Our target is a transcriptional regulator of the PadR family, and our binder is a nanobody. The site is a helical surface, with aromatic and aliphatic side chains set among charged ones, and the strands beside it.

The target sequence: MAKSTTLLQGTLDLLILHSLGRGPLHGYAIAQTIHLLSDEVLTVEEGSLYPALYRLELDGALSSSWGLSENNRKAKYYEITRRGRKLIADQHQAWDRLSAAVDRVLARQPQ

The starting nanobody: QVQLVESGGGLVQAGGSLRLSCAASGRIDSNGALGWFRQAPGKERESVAAIFLSDGSPHYADSVKGRFTISRDNSKNTVYLQMNSLKPEDTAVYYCAAIFFGSGGPGGLTEYWGQGTQVTVSS

The predicted pose of the binder on its target:
């Protein structure tokens, strides 16, 4: 089993928003999606996930509604809003610039 | 069980202030949040502000940032919403909510709601 990796503050928000790009998911499914898409490198714990979901909902990036899970149990589903889609686009672009900058530093020799 | 009782609503002129209170009784889990939601006539209920219980951090909806302040009196399990520079658009029923994370409830959350208090801002 791959060892979990600690996420930097703010990175979880981007991953949550991205995982919802194909429609609403309940919290466990969001965590599962992040885990699978990262080739099982990232494990999002409930203690980090649900506070982030509520904060993103408060910020207007998510909305929620009640539905049935795969096990026919009541579950709270989260759906990305128009504001959330704009936020993901802005954050993804910023991440691309940051990651490219870090890669250039690591590829170059100090003077 | 958690019971929530709101107070402090009323009628106020635009530009004025109100302070809402929410007295929480019962078992308060540190892995949760206490917050305020509002619902205007004909609109969906929306989040306003919350305090996360693990670290005391406040969070605000963009529409109220800089005008509203959420605070908590831990000794009395009371949460306050100071609402300044009120606008007619702030008119709504304001609900106090307690949300506990990882509690084994449906969707990994357990939610408790107050009955609501009316805030009316006249122009």

Nothing here is measured: the structures are computed, and every verdict on binding is inferred from them. Numbering is sequential along each chain and follows no antibody scheme.

At the start, the nanobody surrounds target Tyr54 with Ala33, Phe37, Ala50, Phe52, Ile99 and Phe101, while its framework Asp62 forms a salt bridge with target Arg83. Each variant is made from the best nanobody so far, the incumbent, and compared with it.

## Variant 1: Phe52Tyr

We begin in CDR2, where Phe52 rests against target Pro51, Tyr54 and Arg55. Phe52Tyr adds a hydroxyl to the ring, and the result is a poorer predicted binder. No reliable pose emerges, so we can only suspect that this interface accommodates the hydroxyl badly.

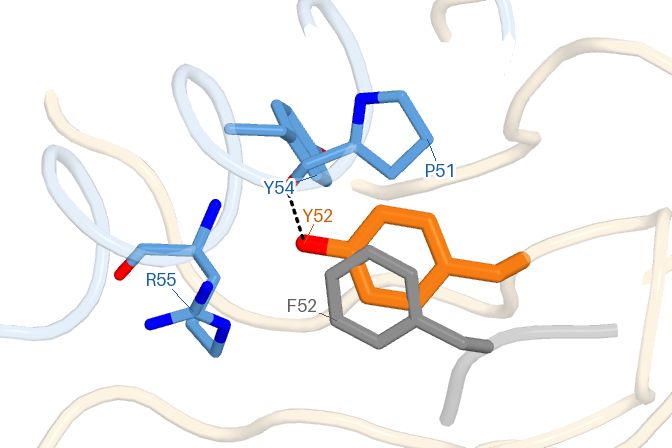
Phe52Tyr, with the old side chain in gray, the new one in orange, and target Pro51, Tyr54 and Arg55 in blue. Here and below, any dashes link polar atoms that lie close in one sampled model; only those that persist from model to model count as bonds in the text.

## Variant 2: Phe52Gln

Phe52Gln trades the same ring for a flexible, polar amide. By the model, this variant is less likely to bind. Its placement is uncertain, but glutamine plausibly offers too little flat surface to the target's proline and tyrosine.

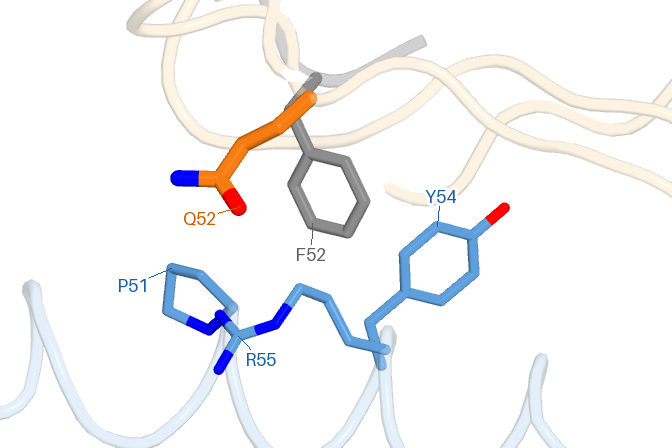
Phe52Gln beside target Pro51, Tyr54 and Arg55.

## Variant 3: Phe52Ile

Phe52Ile offers that target patch a side chain that is still hydrophobic, but smaller and branched. The substitution is expected to hurt. There is no dependable pose to inspect, though the outcome suggests that shape matters here as well as hydrophobicity.

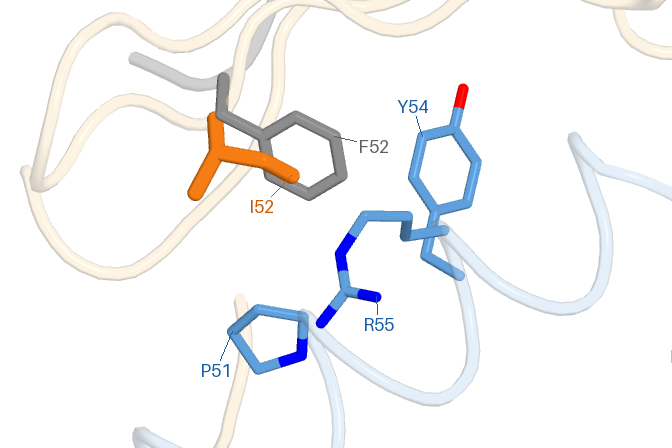
Phe52Ile with target Pro51, Tyr54 and Arg55.

## Variant 4: Phe52Asp

Phe52Asp puts a negative charge where the ring meets the target's positive Arg55. It is predicted to be deleterious, and the model settles on no clear pose. Losing the ring and stripping water from a carboxylate may cost more than any charge pairing returns.

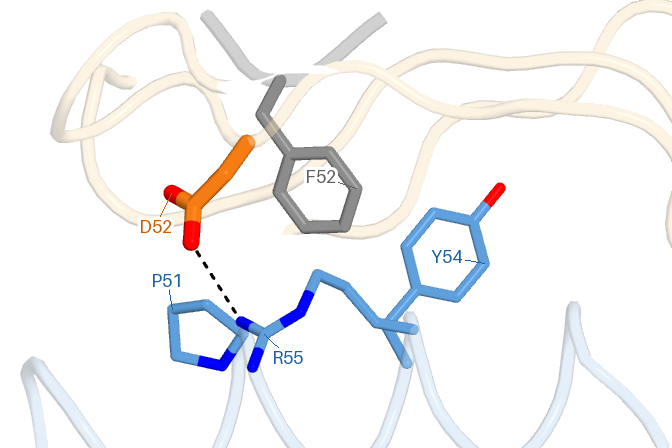
Phe52Asp near target Pro51, Tyr54 and Arg55.

## Variant 5: Phe101Thr

In CDR3, Phe101 lies against target Tyr50, Pro51 and Tyr54, and Phe101Thr makes it small and polar. We get a poorer predicted binder with no trustworthy pose. Threonine is probably too short to span those target rings. The starting design remains the incumbent.

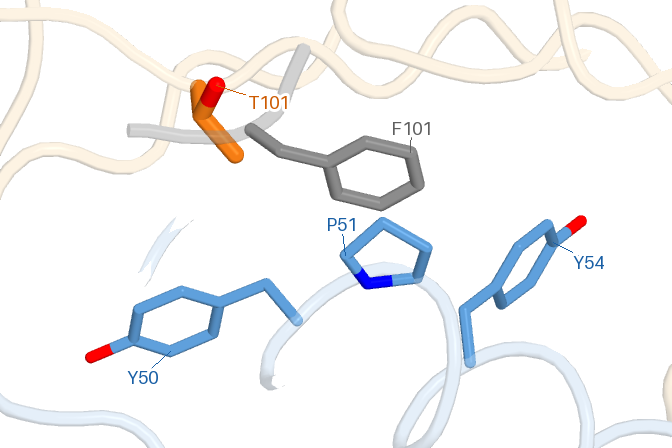
Phe101Thr laid onto the earlier design's pose, with target Tyr50, Pro51 and Tyr54.

## Variant 6: Gly102Arg and Gly107Glu

Gly102Arg and Gly107Glu bring charges into CDR3. Gly102 only grazes target Glu46, and Gly107 brushes target Tyr50, Trp66 and Lys76. The pair is predicted to be beneficial, and both substitutions are carried forward.

Glu107 forms a salt bridge with target Arg73, while Arg102 still hardly reaches Glu46. Nearby, binder Pro106 meets target Ser69, binder Leu109 shifts from target Tyr50 to Trp66, and binder Glu111 joins it there. The salt bridge may help, as may a less floppy loop, but we cannot credit either substitution alone.

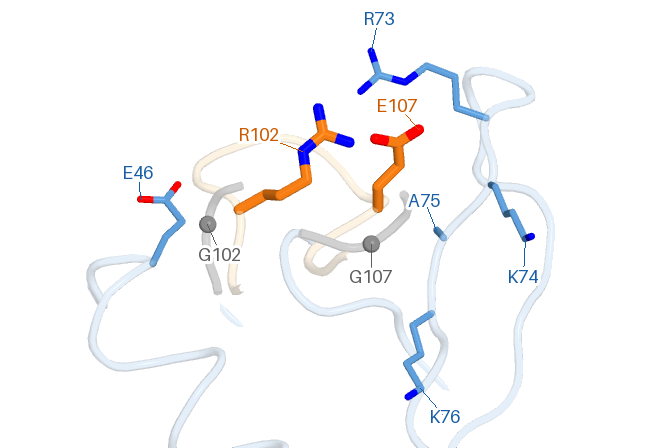
Gly107Glu and Gly102Arg with target Glu46, Arg73, Lys74, Ala75 and Lys76.

## Variant 7: Phe52Gln

Phe52Gln returns on the new incumbent, whose ring still covers target Pro51, Tyr54 and Arg55. The variant is far less likely to bind, by the model, and cannot be placed with confidence. The altered CDR3 apparently does not make up for the missing ring.

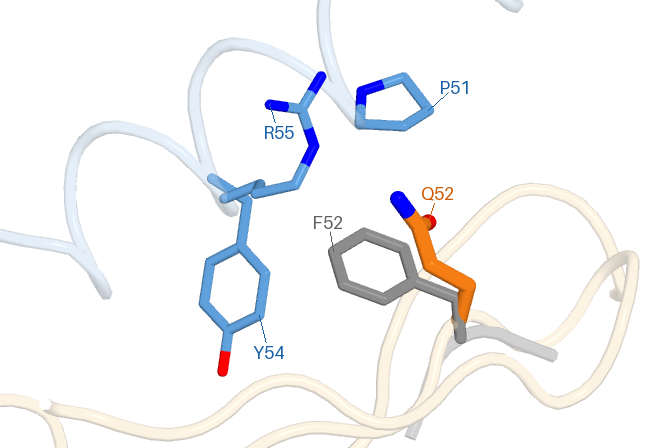
Phe52Gln alongside target Pro51, Tyr54 and Arg55.

## Variant 8: Asn31Trp and Arg102Met

Asn31Trp enlarges a CDR1 residue that skims target Gly47, and Arg102Met removes a charge in faint contact with target Glu46. The combination is predicted to be neutral, so the incumbent stays. Trp31 now lies against Gly47, and Met102 remains marginal. Neither position seems decisive, although opposing effects could cancel.

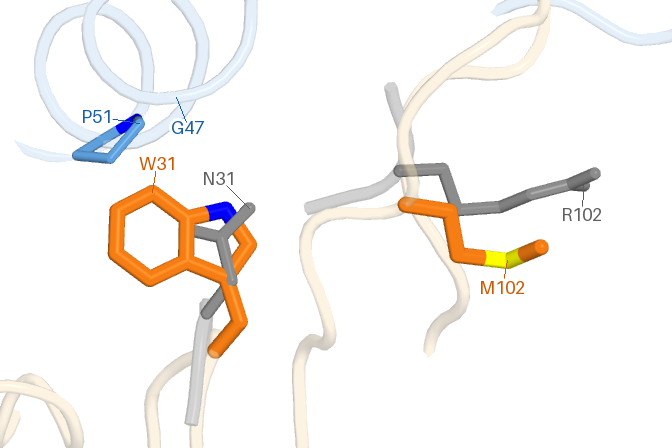
The Asn31Trp and Arg102Met variant, with target Gly47 and Pro51.

## Variant 9: Gly105Glu and Glu107Gly

Gly105Glu and Glu107Gly move a negative charge along CDR3. Gly105 lightly touches target Tyr28 and Tyr50, and Glu107 holds the salt bridge to target Arg73. By the model, the variant is about as likely to bind, and it is not kept.

Glu105 finds no steady partner, and Gly107 merely brushes target Tyr50 and Lys76. Contacts on the helical surface also shuffle: binder His59 gains a hydrogen bond to target Asp59, while binder Ala50 leaves target Tyr54. The Arg73 bridge therefore looks dispensable, or at least replaceable.

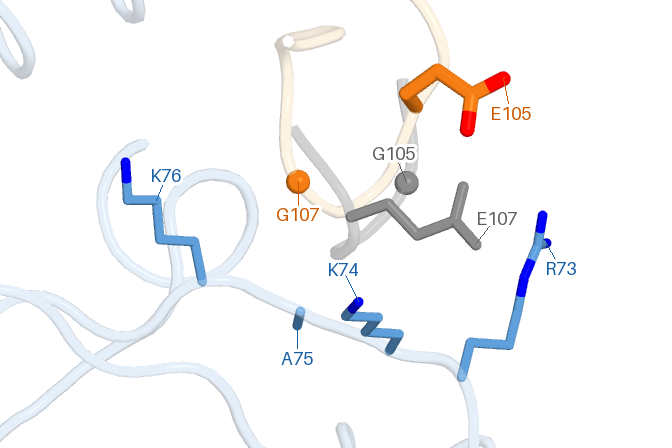
The Glu107Gly and Gly105Glu variant, with target Arg73, Lys74, Ala75 and Lys76.

## Variant 10: Phe52Tyr and Gly108Asn

Here Phe52Tyr, over target Pro51, Tyr54 and Arg55, comes with Gly108Asn, at a CDR3 glycine that just reaches target Tyr50. This is a far poorer predicted binder, without a reliable pose. The hydroxyl, the loss of glycine's backbone freedom, or both could be responsible.

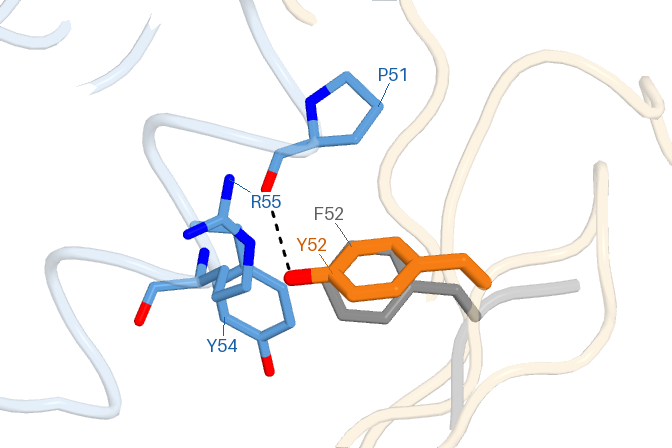
Phe52Tyr with target Pro51, Tyr54 and Arg55.

## Variant 11: Phe101Ile

Phe101Ile replaces the ring lying against target Tyr50, Pro51 and Tyr54 with a branched hydrocarbon. It is expected to hurt, and the pose is uncertain. Since threonine also falls short here, the position probably benefits from a broad aromatic face.

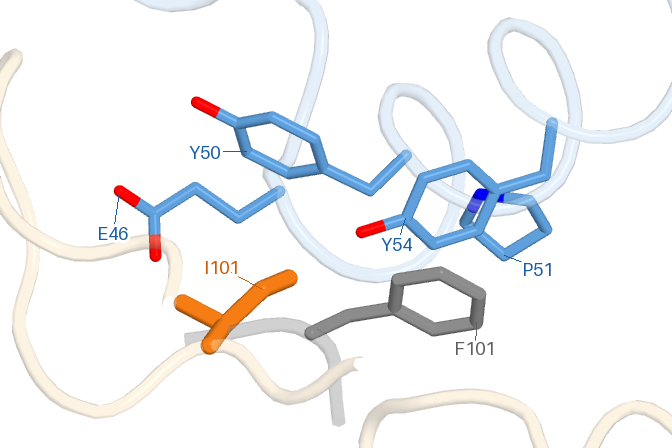
Phe101Ile among target Glu46, Tyr50, Pro51 and Tyr54.

## Variant 12: Gly108Ser

Gly108Ser adds a small polar side chain where the binder grazes target Tyr50. It is predicted to be deleterious and is set aside. Ser108 makes no lasting contact, although binder Glu107 gains a hydrogen bond to target Ser69. The contacts do not explain the result; perhaps the loop needs a conformation that glycine adopts more easily.

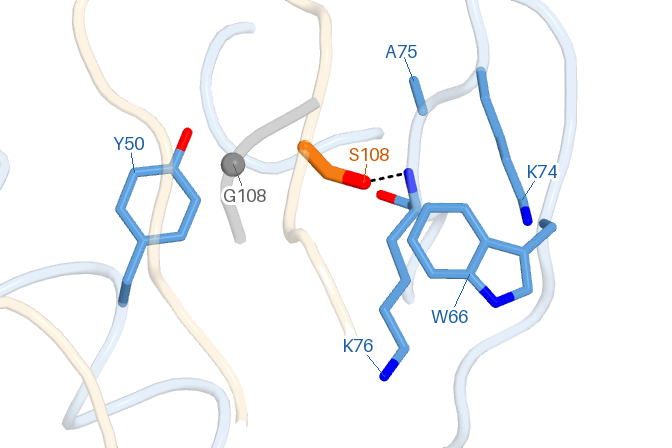
Gly108Ser with target Tyr50, Trp66, Lys74, Ala75 and Lys76.

## Variant 13: Leu109Pro

Next door in CDR3, Leu109 leans on target Trp66 and Lys76. Leu109Pro shortens its reach and constrains the backbone. The variant is a better predicted binder and becomes the incumbent.

Pro109 sits against target Tyr50. Binder Glu107 gains a backbone-to-backbone hydrogen bond with target Lys76, and binder Ser47 gains a hydrogen bond to target Tyr54. Proline may hold the loop in a shape suited to pairing with the target's strand.

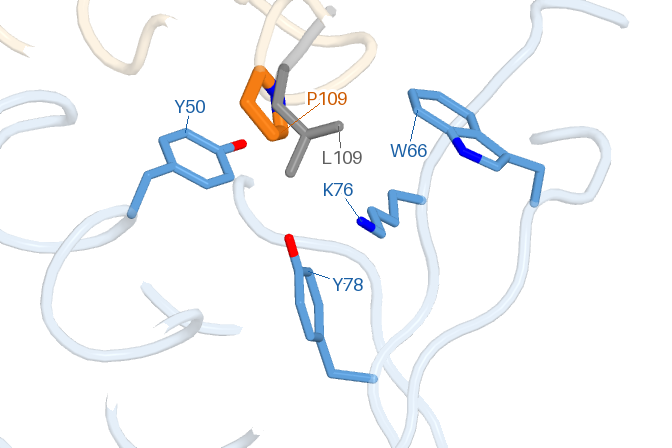
Leu109Pro with target Tyr50, Trp66, Lys76 and Tyr78.

## Variant 14: Phe52Leu

Phe52Leu swaps the ring on target Pro51, Tyr54 and Arg55 for a somewhat smaller aliphatic group. It is expected to hurt greatly, and the incumbent stands. Of those partners, Leu52 keeps only Arg55, and binder Ser47 loses its bond to target Tyr54. Binder Pro106 gains hydrogen bonds through its backbone to target Tyr28 and Tyr50, but these apparently cannot repay the lost packing.

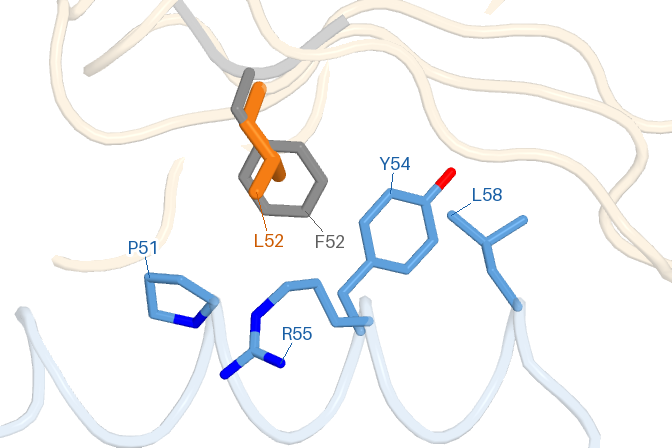
Phe52Leu with target Pro51, Tyr54, Arg55 and Leu58.

## Variant 15: Ala50Gly and Glu111Gly

Ala50Gly removes a CDR2 methyl that touches target Tyr54, and Glu111Gly removes the CDR3 carboxylate paired with target Lys76. By the model, the variant is far less likely to bind, and it is dropped.

Gly50 hardly reaches the target, and Gly111 has no steady partner. Binder Phe37 and Ser47 lose their contacts with target Tyr54, binder Glu107 loses its backbone bond to target Lys76, and binder Lys65 approaches the like charge of target Arg83. Both parts of the interface seem to loosen, though we cannot divide the blame.

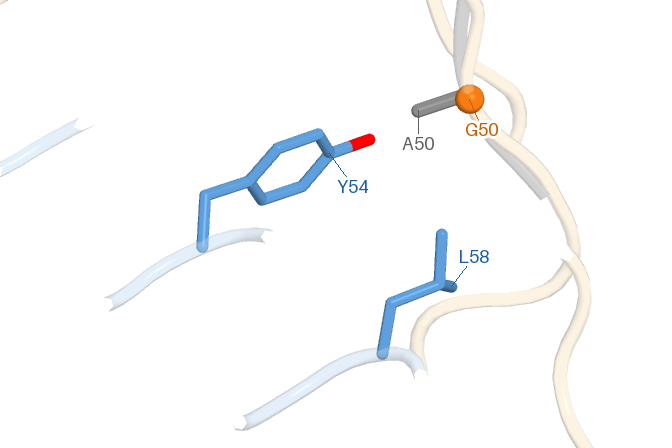
Ala50Gly beside target Tyr54 and Leu58.

## Variant 16: Pro106Asn

In the incumbent's CDR3, Pro106 only skims target Glu46. Pro106Asn frees the backbone and adds an amide. It is expected to help, and it is carried forward.

Asn106 nestles against target Trp66 and Lys74. Binder Glu107 gains a main-chain hydrogen bond with target Lys74 and packs against target Ala75, while binder Ser103 hydrogen-bonds to target Glu46. The bond from binder Ser47 to target Tyr54 is lost. A likely reading is that the loop can now follow the strand more closely.

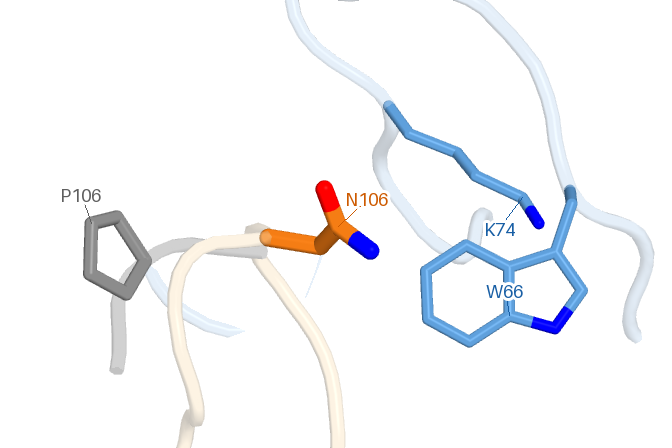
Pro106Asn with target Trp66 and Lys74, the old binder laid onto the new pose.

## Variant 17: Phe52Tyr

Phe52Tyr now enters this incumbent, where the ring again contacts target Pro51, Tyr54 and Arg55. It is predicted to be neutral, and phenylalanine stays. Tyr52 preserves the packing against Pro51 and Tyr54 and hydrogen-bonds to the target backbone at Pro51 and Arg55. Given its earlier showing, tolerance for the hydroxyl seems to depend on the rest of the interface.

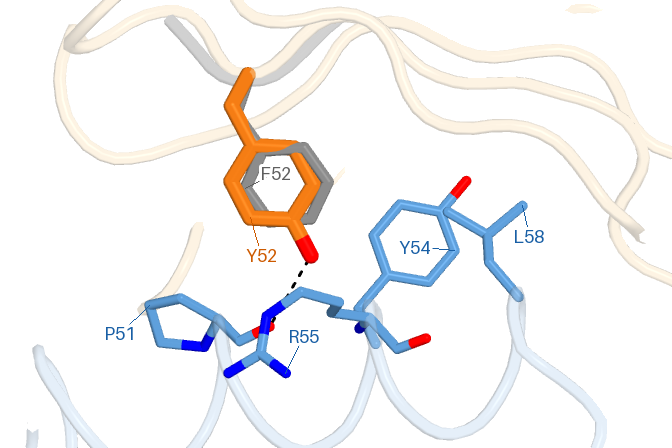
Phe52Tyr with target Pro51, Tyr54, Arg55 and Leu58.

## Variant 18: Phe52Leu

On the same incumbent, Phe52Leu offers leucine to target Pro51, Tyr54 and Arg55. The result is a far poorer predicted binder. Leu52 reaches Tyr54 and Arg55 but misses Pro51, which again suggests that it takes an aromatic ring to cover this patch.

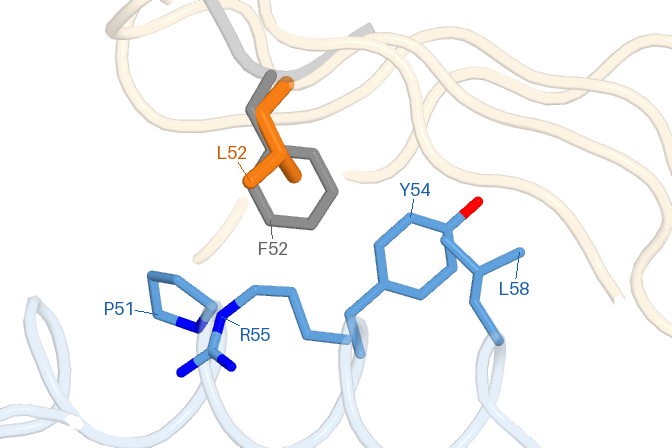
Phe52Leu beside target Pro51, Tyr54, Arg55 and Leu58.

## What the predictions favor

The best design is variant 16, a far better predicted binder than the start. It carries Gly102Arg, Pro106Asn, Gly107Glu and Leu109Pro, all in CDR3, and its interface is modelled with confidence.

Its sequence: QVQLVESGGGLVQAGGSLRLSCAASGRIDSNGALGWFRQAPGKERESVAAIFLSDGSPHYADSVKGRFTISRDNSKNTVYLQMNSLKPEDTAVYYCAAIFFRSGGNEGPTEYWGQGTQVTVSS

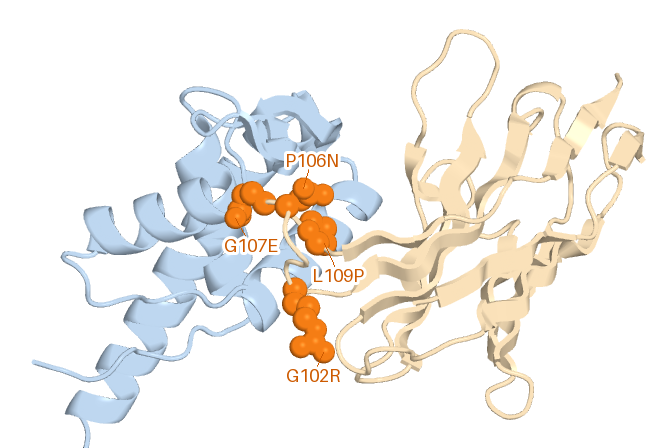
The whole final complex, with the target in pale blue, the binder in pale orange, and side chains that differ from the start as orange spheres.

On the helical surface, the predictions favor aromatic rings at binder positions 52 and 101, together covering target Tyr50, Pro51, Tyr54 and Arg55. Phenylalanine serves at both, and tyrosine matches it at 52 only in the best design. Binder Ala33, Phe37, Ala50 and Ile99 complete the hydrophobic enclosure of target Tyr54.

Along the strands, they favor a CDR3 shaped for backbone pairing, with asparagine at 106, glycine at 108 and proline at 109. In that setting, Glu107 pairs its main chain with target Lys74 and Lys76 and hydrogen-bonds to target Tyr28 and Tyr50. The binder's acidic Glu111 and Asp62 meet target Lys76 and Arg83, respectively, though neither is tested alone.

The predictions argue against non-aromatic residues at 52 or 101, even hydrophobic ones, against adding a side chain at 108, and against stripping positions 50 and 111 to glycine together.